# Designing an antibody Fv against thioredoxin

The target is a bacterial thioredoxin, a small redox protein. Its site consists mostly of loops, with some helix and strand, and mixes hydrophobic and charged side chains.

Target sequence: MAVIEVTDKTFEQEMKEGLVLVDFWAPWCGPCRMQGPILDDLAGELEGSLTVAKLNVDENPEVAGRFGIMSIPTMMVFKDGEAVKTMVGVHRKDQLTDILNPYL

Starting Fv: VH: QVQLVQSGAEVKKPGASVKVSCKASGYTFTSSTMHWVRQAPGQGLEWMGRIVPENGITKYAPRLQDRVTMTRDTSTSTVYMELSSLRSEDTAVYYCARPLYDGAGEEFYWGQGTTVTVSS VL: DVVMTQSPLSLPVTLGQPASISCKSSQSFPEEYDKILINWFQQRPGQSPRRLIYEASNRDSGVPDRFSGSGSGTDFTLKISRVEAEDVGVYYCMQDILGLFTFGQGTRLEIK

Co-folded model of the target and the binder:
Amino acid sequence: MAVIEVTDKTFEQEMKEGLVLVDFWAPWCGPCRMQGPILDDLAGELEGSLTVAKLNVDENPEVAGRFGIMSIPTMMVFKDGEAVKTMVGVHRKDQLTDILNPYL
Amino acid sequence: QVQLVQSGAEVKKPGASVKVSCKASGYTFTSSTMHWVRQAPGQGLEWMGRIVPENGITKYAPRLQDRVTMTRDTSTSTVYMELSSLRSEDTAVYYCARPLYDGAGEEFYWGQGTTVTVSS
Amino acid sequence: DVVMTQSPLSLPVTLGQPASISCKSSQSFPEEYDKILINWFQQRPGQSPRRLIYEASNRDSGVPDRFSGSGSGTDFTLKISRVEAEDVGVYYCMQDILGLFTFGQGTRLEIK
Repeated sequence: MAVIEVTDKTFEQEMKEGLVLVDFWAPWCGPCRMQGPILDDLAGELEGSLTVAKLNVDENPEVAGRFGIMSIPTMMVFKDGEAVKTMVGVHRKDQLTDILNPYL
Repeated sequence: QVQLVQSGAEVKKPGASVKVSCKASGYTFTSSTMHWVRQAPGQGLEWMGRIVPENGITKYAPRLQDRVTMTRDTSTSTVYMELSSLRSEDTAVYYCARPLYDGAGEEFYWGQGTTVTVSS
Repeated sequence: DVVMTQSPLSLPVTLGQPASISCKSSQSFPEEYDKILINWFQQRPGQSPRRLIYEASNRDSGVPDRFSGSGSGTDFTLKISRVEAEDVGVYYCMQDILGLFTFGQGTRLEIK
């Protein structure tokens, strides 16, 4: 499954069930552009076990504010609507896999 | 090489407006933010706001929010800062500045500054 | 609103001696963010500012290794191990939260 886009309006619904990795990003963020391809690959490999989502912090200030996003990229893992992990900065696929394994 | 070239010095009367330009070159204009920072004579740096050239989204310092407008023209790689209802305390050097975002520890680039003098 | 408070505001230093500048944030931030937000700038007389330090402790390109940054939580420090004549100027800490900049008041470093 491709990386899905979430917004202030769709966020609660998309986090409600299962394991979701959310990428908080913006187009002006160079490191975010490095993170994107890694997440595309991960979304394909873990289809059925993990949903990968992205949220543009400039366009969606309510969710970004609610979770205290202060620097990007920041990724958060949600399990059945509850935030369980926060990762600040670019992460390699092996780092993400290691972090996600306890929840798979 | 990255360059940020600003428009020339301005002298204004109280109540007027000023519009300062900042032309960028040497990088992909839409891949970063552009900030405006001013400095009154003998005083510190004051952040005014920033614009995202990719989509035009702005954020302004709360103190200036009612008087500042930032725009961009992607066809000329130029950012503009307009400050209205000028007062004598708006006399300052106005800088555009481009943060570094590529993760390699590169430089934070600044324009040469534009002196704006507000006098009655 | 966050306030960044520098001390001292004026710092006379003898050539070749160390200098230390403190920056304190009015708010604490989560540990995963506290250092990543902090930058230091130098402004020499008559010049545009120049970033020295990003993410609290990383030197920018071309910055001499006599400059170092440290700190965590609310308290951050810029140190110059041996002050040189070219170090005269004003030093600013700055907190960057998603592109919202908050500068300290500045510390004027002078040779006495």

The structures and binding effects described here are computed predictions, not experimental findings. HC and LC mark the binder's heavy and light chains, each numbered sequentially.

Initially, the HC meets target Pro27, Trp28 and Asp58, while the LC meets target Met70, Ser71, Ile72, Thr74 and Val88. Each step modifies the working design, the best so far, and is compared with it.

## 1. What does LC G99S do?

It is predicted to be helpful and is kept. Glycine at this CDR-L3 position has no stable target contact, whereas serine rests against target Trp28, perhaps filling a small gap beside the ring.

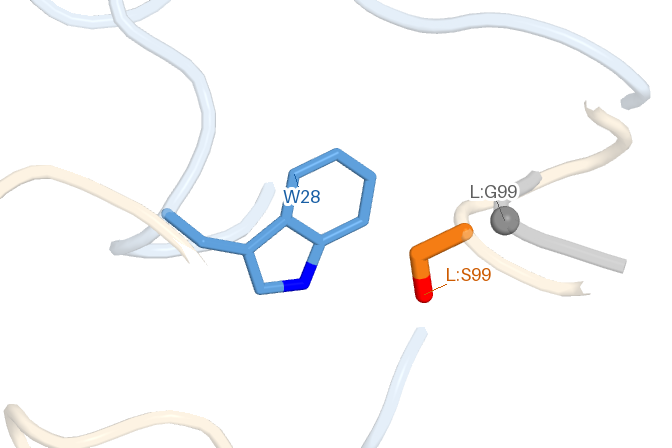
LC G99S beside target Trp28, with the old side chain gray, the new one orange and target residues blue. Only one of the repeated predictions is pictured each time, with dashes for its possible hydrogen bonds; the text goes by what most predictions agree on, which may be fewer bonds.

## 2. How do HC S31D, I57K and T58A fare together?

They rank higher, and all are carried forward. In CDR-H1, Asp31 keeps the backbone hydrogen bond to target Arg33 and adds packing against that oppositely charged residue. In CDR-H2, position 57 trades a glancing contact with target Asp58 for one with Glu59, while position 58 stays unengaged. This step alone cannot apportion credit.

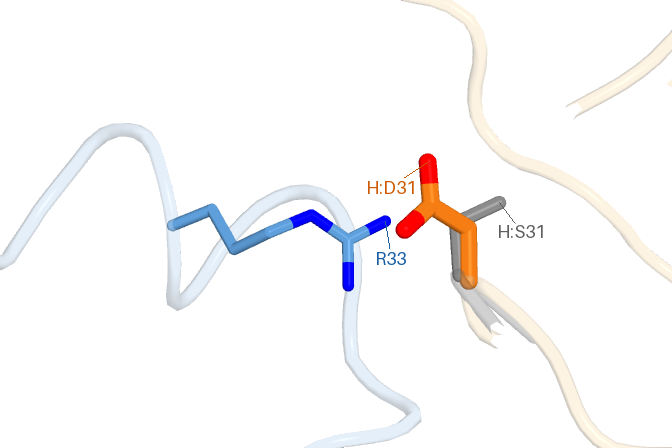
HC S31D beside target Arg33.

## 3. Does HC D102T change anything?

The substitution is predicted to be neutral and is not adopted. Neither side chain at this CDR-H3 position touches the target consistently, which may explain why the charge is dispensable.

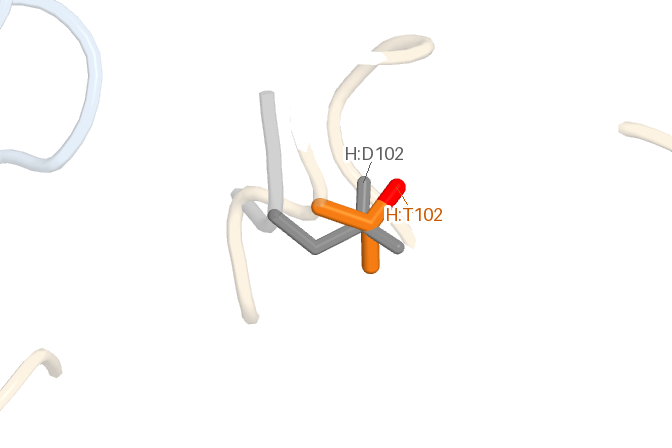
HC D102T, with no target residue near enough to draw.

## 4. What happens with LC L98W?

Predicted binding is far weaker, so leucine stays. From CDR-L3, Leu98 nestles among target Val57, Ile69, Met70, Ser71 and Ile72, and its backbone hydrogen-bonds to that of Met70. With tryptophan, the binder cannot be placed reliably. The double ring is probably too bulky.

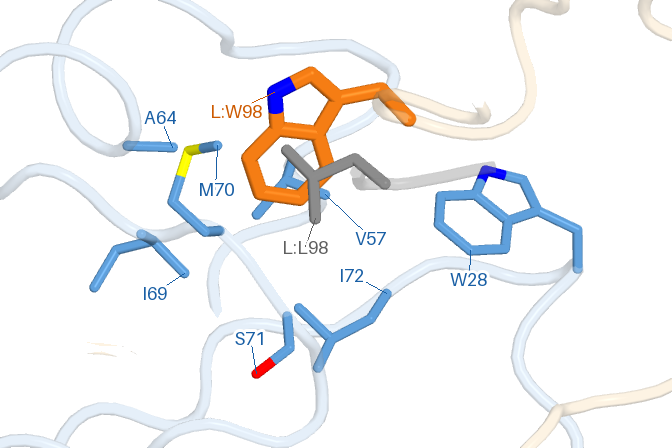
LC L98W among target residues including Val57, Ile69, Met70 and Ile72.

## 5. How does LC F29I compare?

It ranks higher and joins the working design. Both side chains lie against target Met70 from CDR-L1, so the contacts do not explain the gain. The smaller, branched isoleucine may simply fit better.

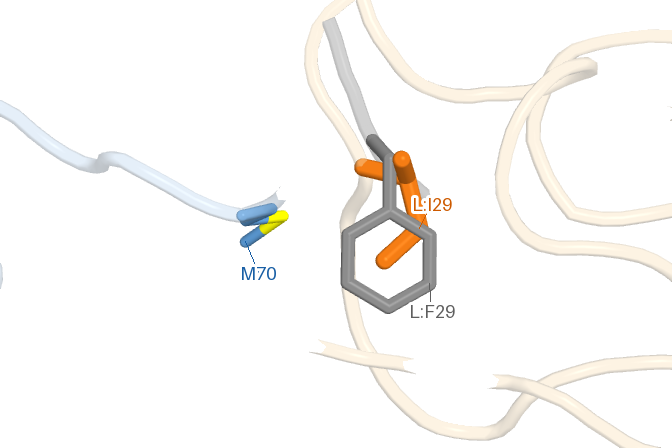
LC F29I beside target Met70.

## 6. What is the effect of HC Y101L?

It is predicted to be harmless, but brings no gain, so tyrosine stays. In the working design, this CDR-H3 residue only grazes target Gly30 and Pro31, and leucine grazes Gly30. The aromatic ring seems to contribute little.

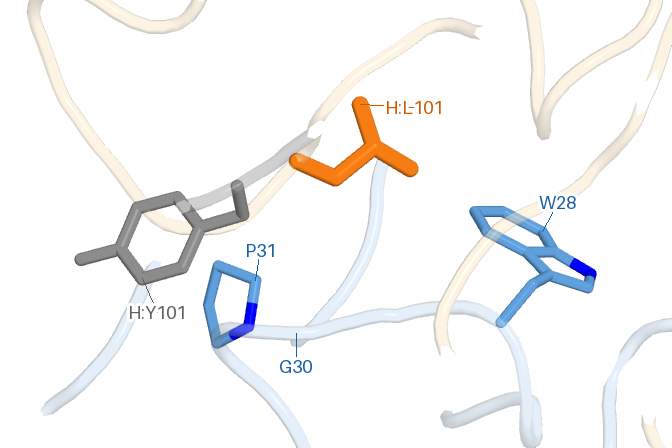
HC Y101L near target Trp28, Gly30 and Pro31, with the old binder overlaid on the new pose.

## 7. Where does HC S32M rank?

It ranks lower and is dropped. Serine and methionine at this CDR-H1 position both brush target Trp28, leaving the loss unexplained by contacts. A longer side chain might crowd its own loop.

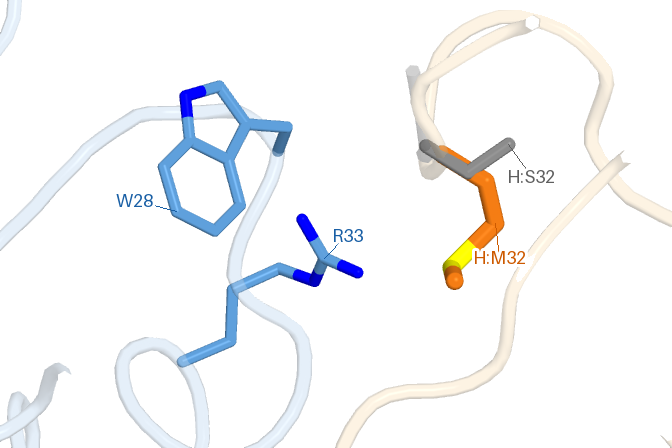
HC S32M near target Trp28 and Arg33.

## 8. What follows from HC D31S?

This reversal is predicted to be neutral, and HC Asp31 remains. Serine gives up the packing against target Arg33 but retains the backbone hydrogen bond. The gain in step 2 therefore probably owes more to HC I57K, T58A or both.

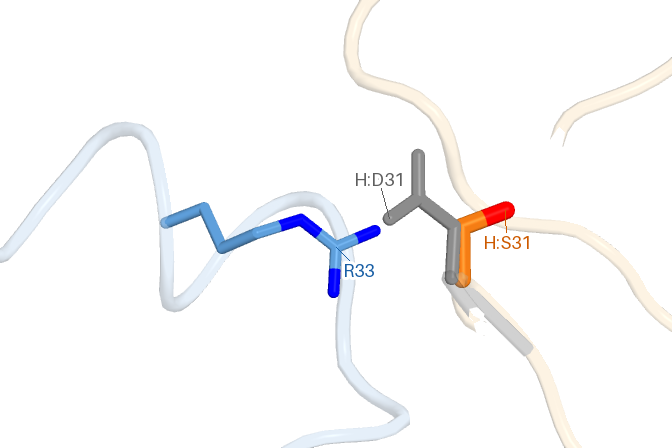
HC D31S beside target Arg33.

## 9. How does HC S32F fare?

Predicted binding is weaker, so serine stays. Phenylalanine, like serine, makes only marginal contact with target Trp28. Together with the methionine result, this suggests that the position prefers something small or polar.

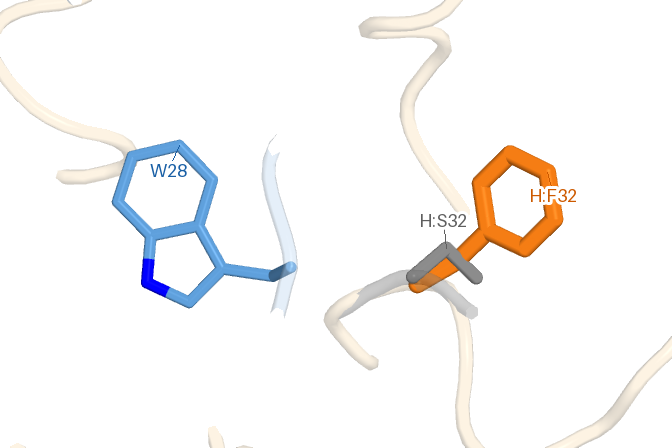
HC S32F beside target Trp28.

## 10. What does LC L98V do?

It is predicted to be strongly deleterious and is discarded. Valine keeps the packing and backbone hydrogen bond with target Met70 and meets Trp28, but loses Val57, Ile69, Ser71 and Ile72. Elsewhere, HC Glu54 and Lys57 stop packing against target Pro27 and Glu59, respectively. Valine appears too short where tryptophan appears too large, so shape seems to matter as well as hydrophobicity.

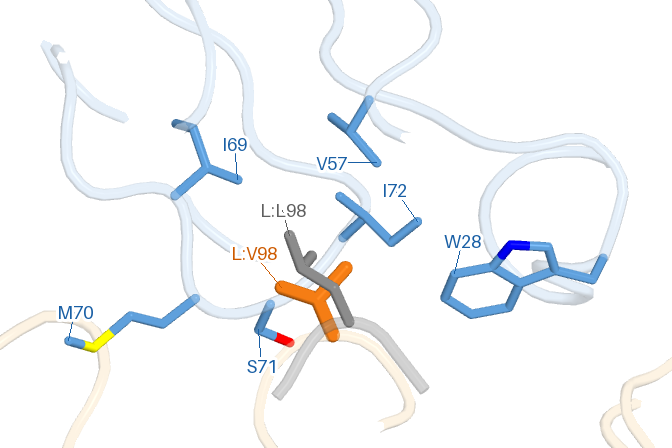
LC L98V with target Trp28, Val57, Ile69, Met70, Ser71 and Ile72.

## 11. What comes of combining HC Y101V, LC D96L and LC L98Y?

The combination ranks far lower and is not kept. Beforehand, HC Tyr101 skims target Gly30 and Pro31, and LC Asp96 in CDR-L3 skims Met70, while LC Leu98 packs extensively. Afterward, no dependable binding arrangement emerges. Steps 4 and 10 make L98Y the likeliest cause, although it is not isolated here.

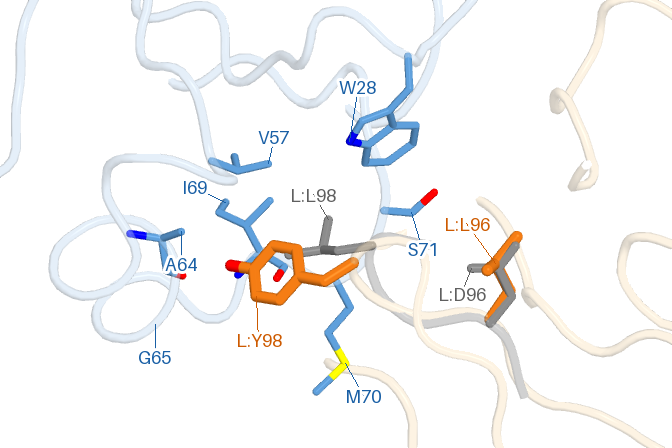
LC L98Y and D96L overlaid on the earlier pose, near target residues including Trp28, Val57, Ile69 and Met70.

## 12. Does HC Y101M make a difference?

Predicted binding is about the same, and the working design stands. Methionine loses tyrosine's faint contacts with target Gly30 and Pro31 and forms no lasting replacement, again suggesting a peripheral position.

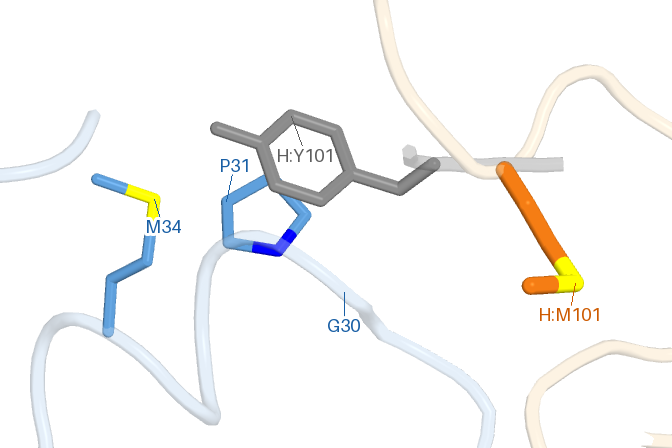
HC Y101M near target Gly30, Pro31 and Met34.

## 13. What is the effect of HC R50I?

It is predicted to be very harmful, so arginine stays. Arg50 in CDR-H2 forms a salt bridge with target Asp58, whereas uncharged isoleucine merely brushes Trp28. HC Asp31 also loses its hydrogen bond to target Arg33, and HC Glu54 and Lys57 lose their packing. The bridge may help position the whole HC.

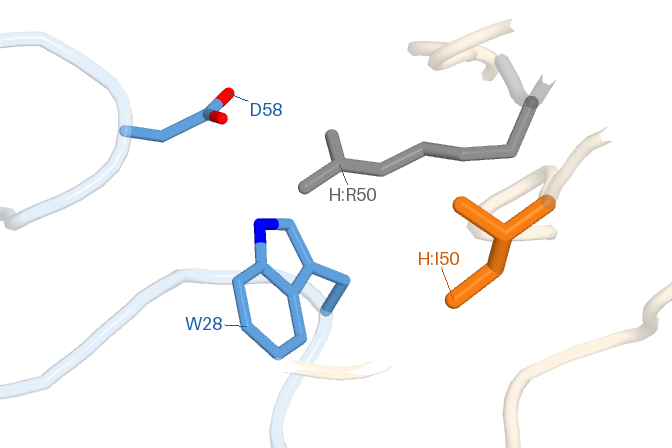
HC R50I near target Trp28 and Asp58.

## 14. How do HC N55T, LC Q27W and LC P30I fare together?

They rank far lower, and none is kept. In CDR-L1, Trp27 packs against target Met70, which glutamine only grazes, but position 30 leaves Met70 for a faint contact with Gly68. In CDR-H2, position 55 still brushes target Pro27 but no longer Glu59, and HC Lys57 loses its packing there too. Removing the rigid proline may reshape CDR-L1, though the substitutions' effects cannot be separated.

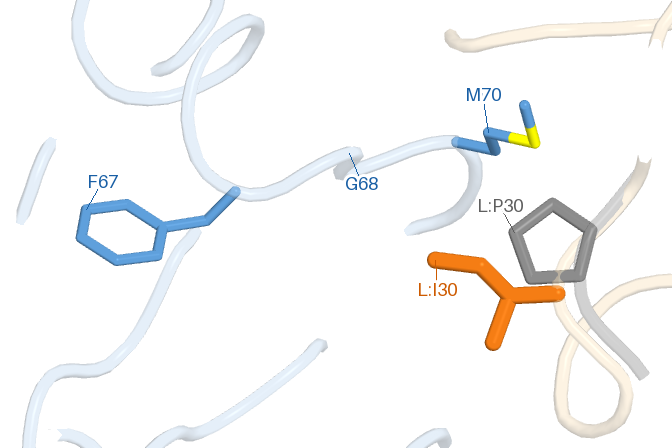
LC P30I near target Phe67, Gly68 and Met70.

## 15. What happens with LC E32M?

Predicted binding is much weaker, and glutamate is retained. Glu32 in CDR-L1 lies against target Val88, while methionine finds no regular partner. LC Tyr33 also loses its hydrogen bond to target Thr74, and LC Leu37 its packing against Met70. Glutamate may support the loop conformation behind these contacts.

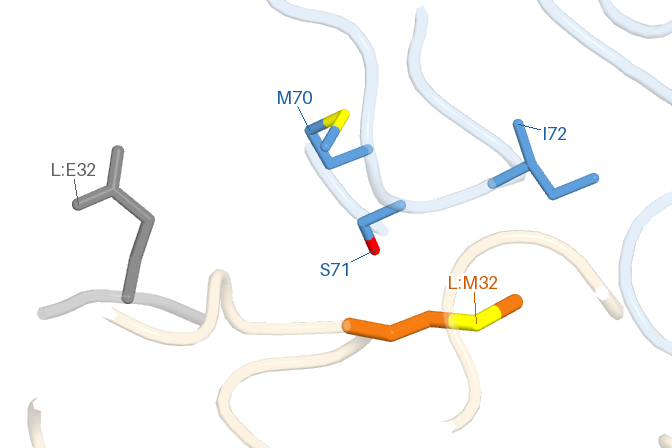
LC E32M near target Met70, Ser71 and Ile72, with the old binder overlaid on the new pose.

## 16. What do HC K57I, LC I36S and LC S99G do together?

The set is predicted to be strongly deleterious and is dropped. In the working design, HC Lys57 packs against target Glu59 and forms a salt bridge with it, whereas isoleucine only skims Asp58 and Glu59. LC Gly99 retains just a trace of serine's contact with target Trp28. In CDR-L1, position 36 exchanges light contacts with target Ser71 and Val88 for a hydrogen bond to Ser71, while LC Leu98 loses target Val57. Undoing two adopted substitutions plausibly outweighs the new bond, but no single cause is established.

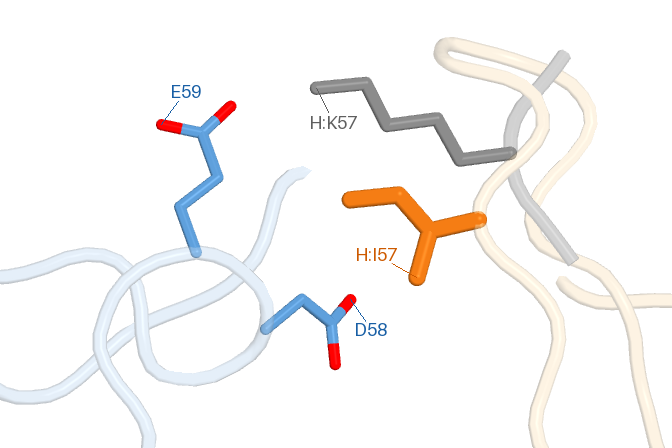
HC K57I near target Asp58 and Glu59.

## 17. Where does HC R50M rank?

It ranks far lower and is set aside. The salt bridge to target Asp58 disappears, and methionine makes no sustained contact. LC Ile36 gains packing against target Val88, but HC Glu54, HC Lys57 and LC Leu98 lose theirs against Pro27, Glu59 and Val57, respectively. As with isoleucine, the missing positive charge is the likely reason.

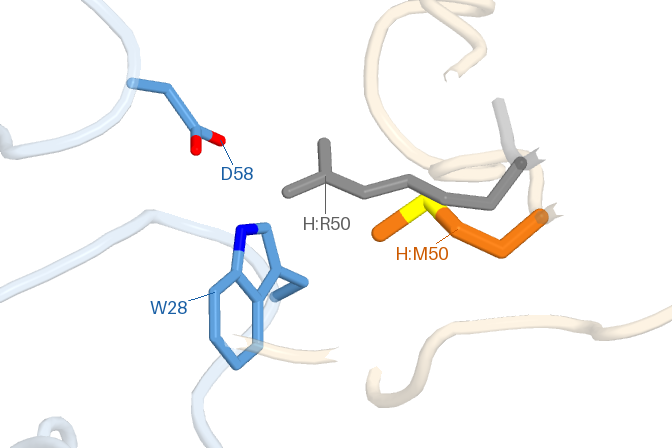
HC R50M near target Trp28 and Asp58.

## 18. How does HC V52K compare?

It is predicted to be very harmful, so valine stays. Val52 in CDR-H2 sits against target Trp28, and with lysine the complex cannot be modelled with confidence. A long, charged side chain probably fits poorly into this compact hydrophobic contact.

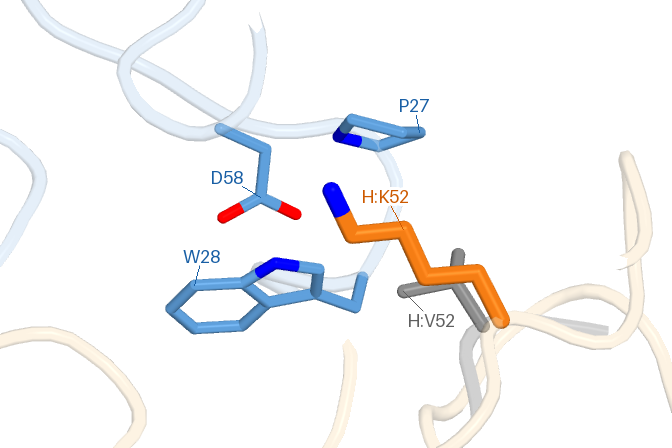
HC V52K overlaid on the earlier pose, near target Pro27, Trp28 and Asp58.

## The resulting design

The best design carries HC S31D, I57K and T58A with LC F29I and G99S. It ranks far higher than the start, and its interface is predicted with confidence.

Final Fv: VH: QVQLVQSGAEVKKPGASVKVSCKASGYTFTDSTMHWVRQAPGQGLEWMGRIVPENGKAKYAPRLQDRVTMTRDTSTSTVYMELSSLRSEDTAVYYCARPLYDGAGEEFYWGQGTTVTVSS VL: DVVMTQSPLSLPVTLGQPASISCKSSQSIPEEYDKILINWFQQRPGQSPRRLIYEASNRDSGVPDRFSGSGSGTDFTLKISRVEAEDVGVYYCMQDILSLFTFGQGTRLEIK

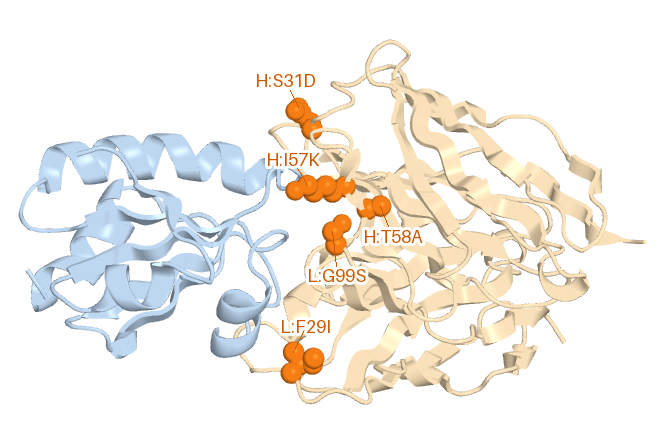
The final complex, with the target pale blue, the binder pale orange and side chains that differ from the start as orange spheres.

## What this target wants from a binder

The predictions favor a closely fitted hydrophobic surface around target Met70. Leucine at LC 98 is central, combining a backbone hydrogen bond with broad packing, and LC Ile29, Pro30, Tyr33, Leu37 and Ile97 also meet the methionine. Nearby, LC Glu32 rests on target Val88 and LC Tyr33 hydrogen-bonds to Thr74.

Around target Trp28, they favor compact side chains: HC Thr33, HC Val52 and LC Ser99. Opposite target Asp58 and Glu59, they favor positive charge, clearly for HC Arg50 and less certainly for HC Lys57, which is never changed alone. HC positions 31, 101 and 102 tolerate the single substitutions tried.

The predictions argue against aromatic or shorter residues at LC 98, hydrophobic replacements for HC Arg50, lysine at HC 52, bulk at HC 32 and methionine at LC 32.